Point mutations in a minibinder against a phage head-tail adapter protein

Target, a phage head-tail adapter protein from Hyphomicrobiales: MTARVFAPLPRILTRTFRETAPAVWLRHRDDGSTASDELVVRFHQATEEVDADGFVQQSGKPTAVCAKADALRLEPSRASGKAEAIFRNDGRDELIIDGRSYDVESCSHDGYGLLTLKLIG

Starting binder, 94 residues: SPHFDVERIKRALQRVLERFGPEFDFFRPPIEESIEYAAERARSSAQLYQSVIIDLAELFREVDKQNPGLSAEARERLRELLNALLEALQEALQ

The two are predicted to dock like this:
């Protein structure tokens, strides 16, 4: 492997790292119990844009990023399924971030151990 | 907020980068920036660790994305490096 295989990453070097924050992951388990745990996330609010009429518009859904290993440490029973199912999209998984509750619309997984949650709230 | 020995943490991760080879030296500035940023804000070693691993995983994912011609061996090397950095970070925070 040569040094030239890894091109410079100008976009990453110019990004502002956003602060991670504790969220509360509220779970309704299949046995009827409820769990609530702190989960460190990187939260991205929906982007605001001003349209041609001057009104503020939301351009996307809020998202939260967390480590897959941290989610599985908190809920080990979900290690046996697909990573994309670690957070359920049926209202049984909620994230409370800055006092606001969000449901999970989808959970995506990458090869580097991150889960990206598209949120509804 | 807690005082973290930022320079000891940086040295621990630098030793990992040196072990893997000079072709990975370009990772050093963004890794150091992530540690510095997290250390200014984290309320605990656990929070620092979790913040940095999110940053590093995102960094490595972007490198993979920007280099679609990487061999399977090169991609495995990237994952090995990431895992070694995370292990060294965890040890440095104990």
């Amino acid at each position: 492997m040569t040094a030239r295989v890894f091109a410079p990453l100008p976009r990453i070097l110019t990004r502002t790292f956003r602060e991670t924050a504790p969220a509360v992951w509220l779970r309704h388990r299949d046995d009827g119990s409820t769990a609530s745990d702190e989960l460190v996330v990187r939260f991205h609010q929906a982007t605001e844009e001003v349209d041609a009429d001057g009104f503020v518009q939301q351009s996307g859904k809020p998202t939260a990023v967390c480590a897959k290993a941290d989610a599985l440490r908190l809920e080990p029973s979900r290690a046996s399924g697909k990573a994309e199912a670690i957070f359920r999209n049926d209202g049984r998984d909620e994230l409370i971030i800055d006092g606001r509750s969000y449901d999970v619309e989808s959970c995506s997984h990458d090869g580097y151990g991150l889960l990206t949650l598209k949120l509804i709230g | 907020s807690p005082h973290f020995d930022v320079e000891r943490i940086k040295r621990a991760l630098q030793r990992v980068l040196e072990r893997f080879g000079p072709e990975f030296d370009f990772f050093r500035p963004p890794i150091e920036e992530s540690i510095e940023y997290a250390a200014e804000r984290a309320r605990s070693s656990a929070q620092l660790y979790q913040s940095v691993i999110i940053d590093l995983a995102e960094l490595f994912r972007e490198v993979d994305k920007q280099n679609p011609g990487l061999s399977a061996e090169a991609r495995e090397r990237l994952r090995e490096l990431l895992n070694a950095l995370l292990e060294a970070l965890q040890e440095a925070l104990q």

The site on the target combines an N-terminal loop (Phe6, Leu9), a helix (Leu13, Phe17), several strands (Thr20, Val40, Arg42, Ala67, Asp110, Leu114) and a loop bearing Tyr112. The binder meets it mainly through helices 2 and 3. All structures and outcomes here are computed, and none has been confirmed by experiment. Each design adds one mutation to the reference, the best binder up to that point.

1. Q66R, in helix 3, leaves predicted binding about level and is not kept. Binder Gln66 rests against target Leu9, whereas the longer arginine lies against Ile12, apparently an even trade between nonpolar neighbors.

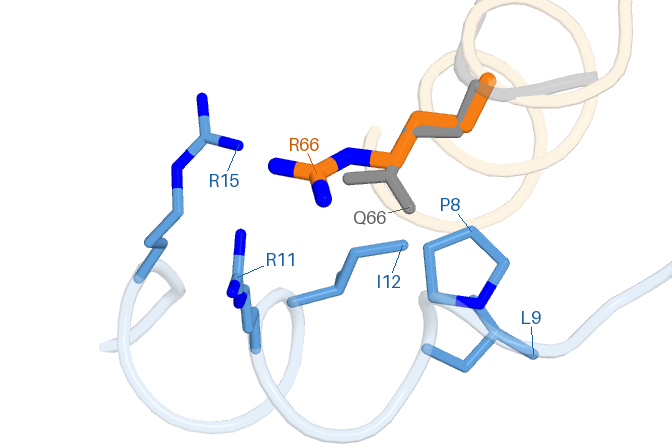
Q66R, with the old side chain in gray, the new one in orange, and target residues including Leu9 and Ile12 in blue. The close-ups each come from a single predicted structure, whose polar contacts are dashed; a bond that most other predictions lack is treated as absent in the text.

2. Helix 3 receives I53E, and the outcome is a large improvement in predicted binding, making this design the reference. Glutamate keeps the isoleucine's contact with target Ala67 but sits near the like-charged Asp70, so its own contacts do not explain the gain. The benefit may arise nearby: binder Gln47 now meets target Val40, binder Gln50 hydrogen-bonds to the Val40 backbone, and binder Ile54 reaches target Val41, although binder Ala57 leaves target Tyr112.

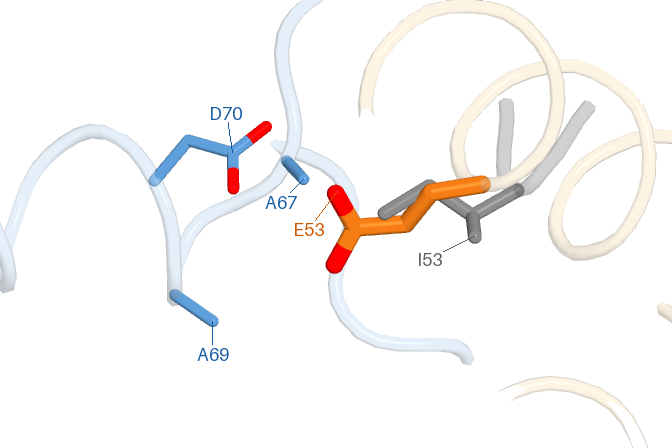
I53E with target Ala67, Ala69 and Asp70.

3. Predicted binding after F26V, in helix 2, is on par with that of the reference, which stands. Binder Phe26 covers target Phe6 and Leu9, while the smaller valine only grazes Phe6. The binder's neighboring Phe27 takes up both contacts, which probably compensates.

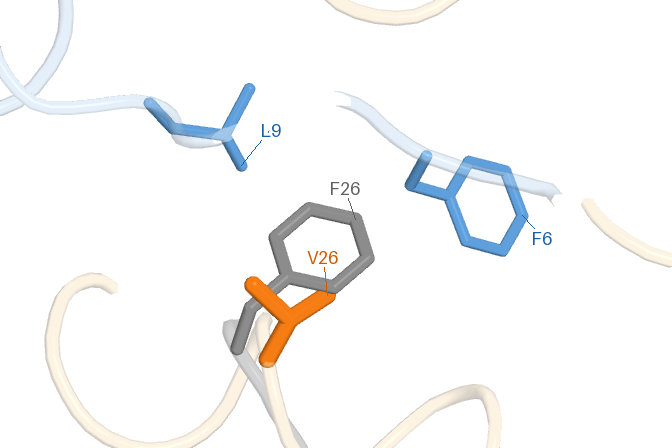
F26V with target Phe6 and Leu9.

4. Swapped into helix 3, R61K does not appreciably alter modelled binding and is set aside. Lysine, like arginine, forms a salt bridge with target Asp110 and lies against Tyr112, suggesting that either long, positive side chain serves here.

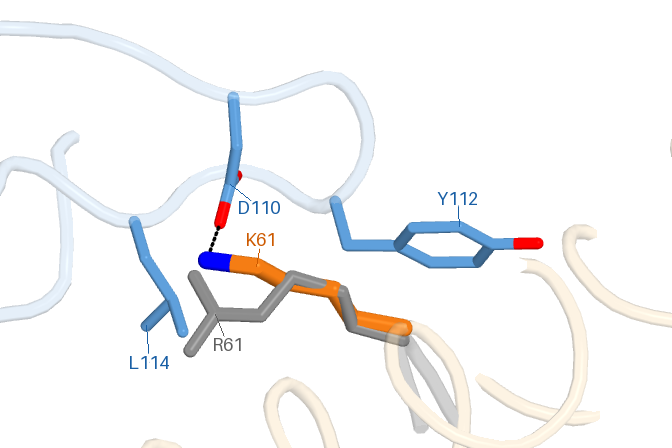
R61K with target Asp110, Tyr112 and Leu114.

5. Taken on its own, I54W in helix 3 is predicted to disfavor binding strongly and is dropped. Binder Ile54 nestles among target Val40, Val41, Arg42, Cys66 and Leu114. The mutant cannot be placed reliably on the target, plausibly because the bulky indole does not fit this closely surrounded space.

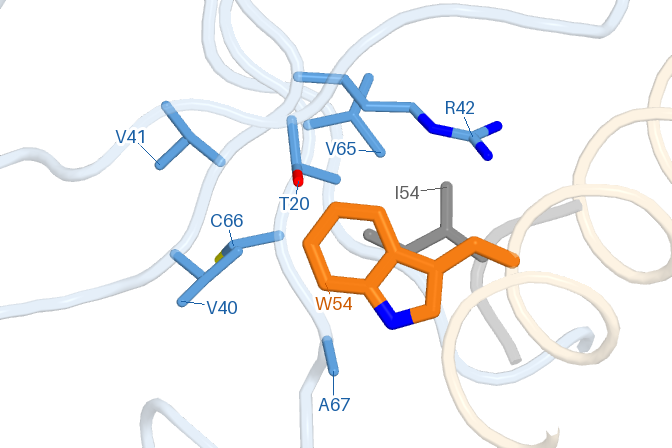
I54W with target residues including Val40, Val41, Arg42 and Cys66.

6. F60R, in helix 3, moves predicted binding in neither direction, so the reference stays. Both side chains lean on target Tyr112, and binder Leu59 gains a contact with target Leu9. Arginine's long chain and flat guanidinium group can lie against an aromatic ring, which may let it stand in for phenylalanine.

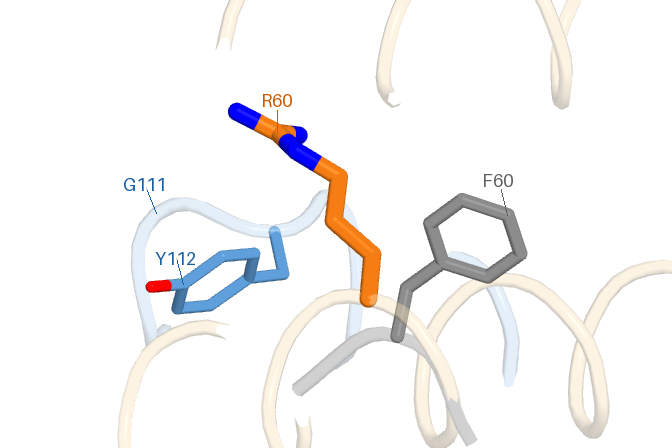
F60R with target Gly111 and Tyr112.

7. Helix 2 receives E33D, with essentially no change in expected binding, and glutamate is retained. Binder Glu33 only brushes target Arg15, and the shorter aspartate has no lasting contact, so little seems to be lost. A new hydrogen bond from binder Arg79 to the backbone of target Gly111 brings no evident net benefit.

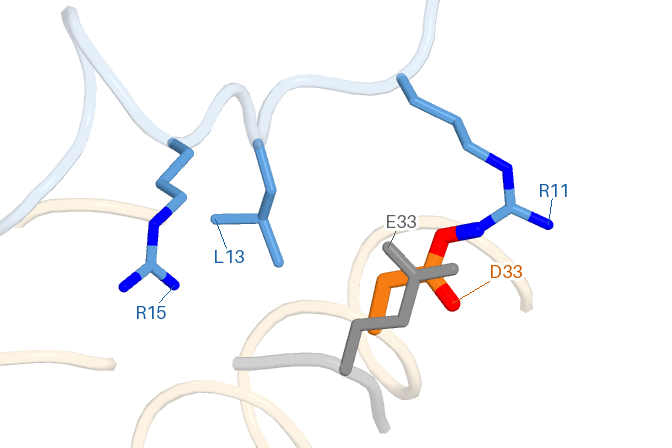
E33D with target Arg11, Leu13 and Arg15.

8. Predicted binding after R41I, in helix 2, is far worse than that of the reference, so arginine stays. Binder Arg41 makes only glancing contact with target Thr20, and the mutant has no dependable bound arrangement. So light a contact does not explain a loss of this size.

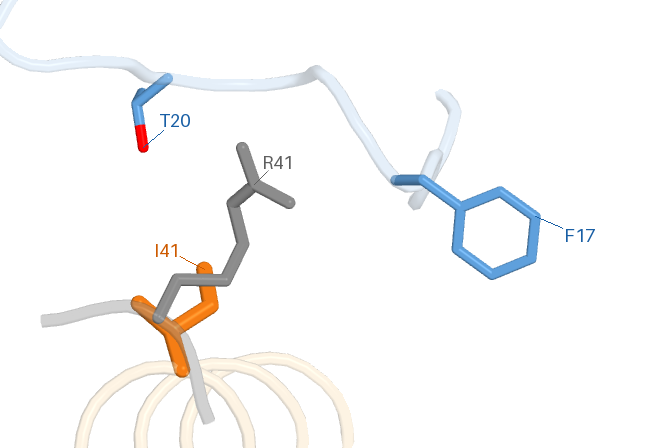
R41I laid onto the reference pose, with target Phe17 and Thr20.

9. Introduced into helix 3, Q47M severely impairs modelled binding and is discarded. Binder Gln47 hydrogen-bonds to target Glu38 and rests on Val40. Methionine is similar in size but lacks the amide, so loss of that hydrogen bond is a likely cause, though the mutant's placement is too uncertain to show it.

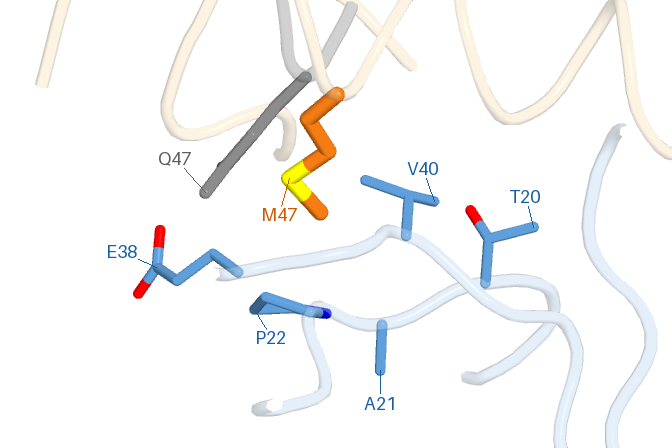
Q47M laid onto the reference pose, with target residues including Pro22, Glu38 and Val40.

10. By itself, R43K, in the loop before helix 3, is predicted to weaken binding greatly and is not adopted. Binder Arg43 forms a salt bridge with target Glu38, whereas lysine finds no stable partner. Since the charge is conserved, this position seems to need arginine's reach or its forked hydrogen-bonding group, unlike position 61.

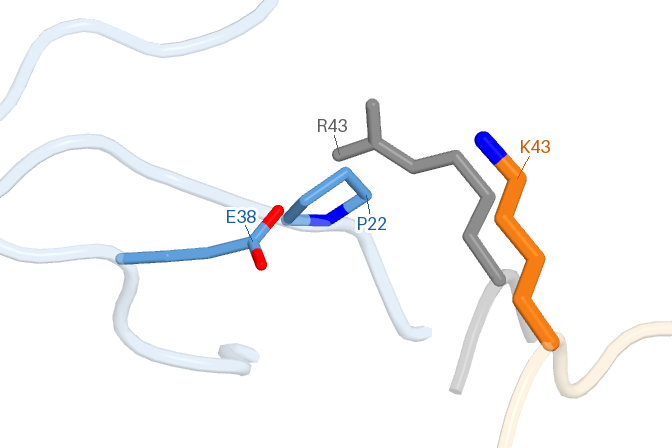
R43K with target Pro22 and Glu38.

11. S51L, in helix 3, sends predicted binding sharply downward, and serine is retained. Binder Ser51 hydrogen-bonds to target Thr20, while leucine merely presses against Thr20 and Val40. Binder Ile54 also loses target Val41 and Cys66, and binder Tyr37 loses target Glu19. The larger side chain probably both removes a polar anchor and props the helix away from the strands.

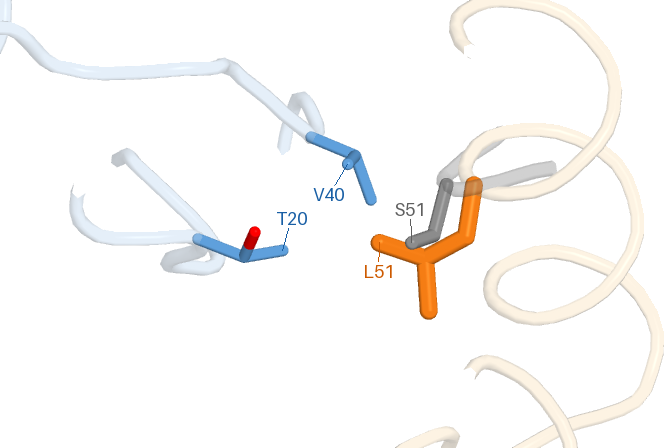
S51L with target Thr20 and Val40.

12. Helix 3 receives E53A, and the result is a steep decline in computed binding, so glutamate stays. Alanine removes the negative charge near target Asp70, yet no reliable complex emerges. It may be too short to replace glutamate against target Ala67, but isoleucine makes that contact and also fares far worse than glutamate, so the preference remains largely unexplained.

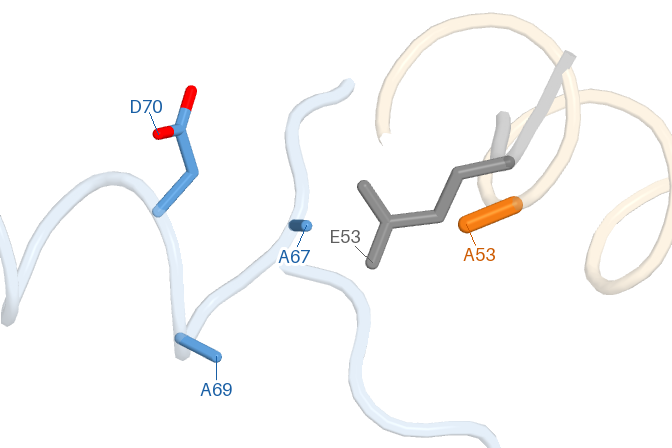
E53A with target Ala67, Ala69 and Asp70.

13. Predicted binding after Y37A, in helix 2, is better than that of the reference, and the mutation is carried forward. Binder Tyr37 lies against target Glu19, whereas alanine has no persistent contact in this design. No new contact accounts for the gain, but removing a bulky ring may let the helix settle more easily against the target.

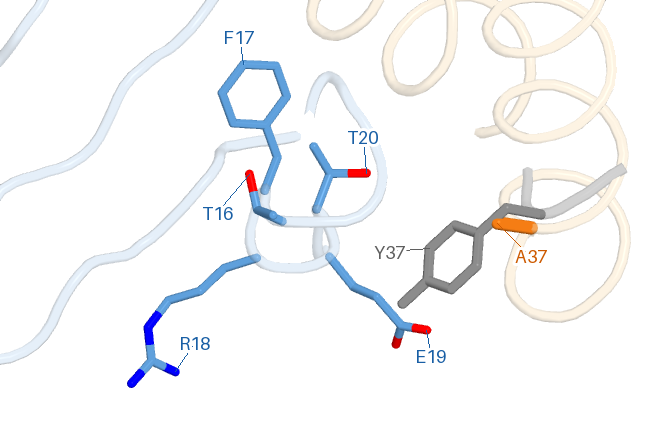
Y37A with target residues including Phe17, Arg18 and Glu19.

14. Swapped into helix 2, P30Y boosts predicted binding, and this design becomes the reference. Tyrosine keeps the proline's contact with target Thr14 and extends to Leu9. Binder Phe27 gains target Phe6 and binder Glu33 gains target Thr14 and Phe17, while binder Arg41 gives up its salt bridge with target Glu19. Broader coverage of the target's N-terminal loop and helix appears to outweigh that loss.

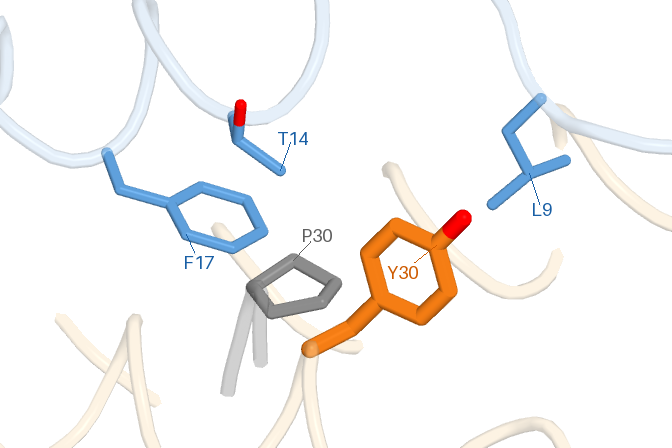
P30Y with target Leu9, Thr14 and Phe17.

15. Taken alone, Q47E in helix 3 is predicted to disfavor binding and is not kept. Glutamate still touches target Val40 but loses Pro22 and the hydrogen bond to Glu38. Contacts also shift along helix 2, where binder Tyr30 trades target Thr14 for Ile12 and a hydrogen bond to the Leu9 backbone. Neither glutamate nor methionine can donate a hydrogen bond as glutamine does, which may explain both declines at this position.

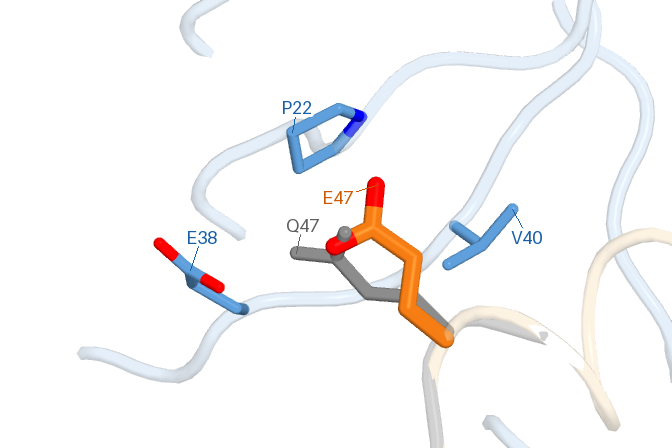
Q47E with target Pro22, Glu38 and Val40.

16. A37W, in helix 2, moves predicted binding downward, so alanine stays. In the current reference, binder Ala37 sits against target Phe17 and Arg18, whereas tryptophan contacts Arg15 and Glu19. Binder Phe27, Tyr30 and Glu33 lose target Phe6, Thr14 and Phe17, respectively. Together with the tyrosine result, this suggests that a large ring here hinders the seating of helix 2.

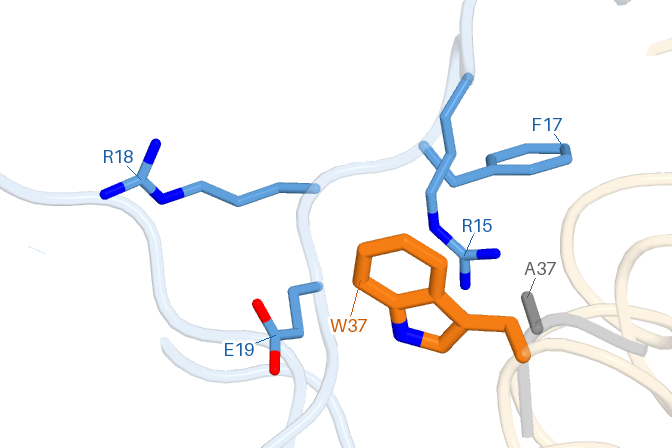
A37W with target Arg15, Phe17, Arg18 and Glu19.

The best design overall is design 14, I53E+Y37A+P30Y, which is predicted to bind far better than the starting binder: SPHFDVERIKRALQRVLERFGPEFDFFRPYIEESIEAAAERARSSAQLYQSVEIDLAELFREVDKQNPGLSAEARERLRELLNALLEALQEALQ

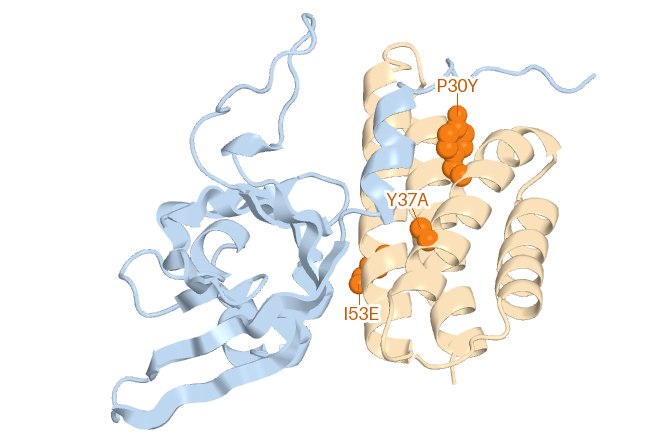
The final complex, with the target in pale blue, the binder in pale orange, and the side chains of I53E+Y37A+P30Y as orange spheres.

The predictions favor a binder whose helix 3 and preceding loop fit closely against the target's strands. That fit calls for a medium-sized hydrophobic side chain, isoleucine, at binder position 54 and a small hydroxyl-bearing serine at 51 for target Thr20. Binder Gln47 and Arg43 supply a hydrogen bond and a salt bridge to target Glu38. Binder Glu53 and Arg41 are also strongly preferred over the alternatives tried, for reasons the contacts leave open. On helix 2, the predictions favor a small residue at 37 and a tyrosine at 30 that spans target Leu9 and Thr14.

Binder positions 26, 33, 60, 61 and 66 each tolerate the one substitution tried. The changes to avoid, according to the predictions, are added bulk at 37, 51 or 54, loss of the amide at 47, replacement of glutamate at 53 or arginine at 41 with a nonpolar residue, and even the conservative exchange of arginine for lysine at 43.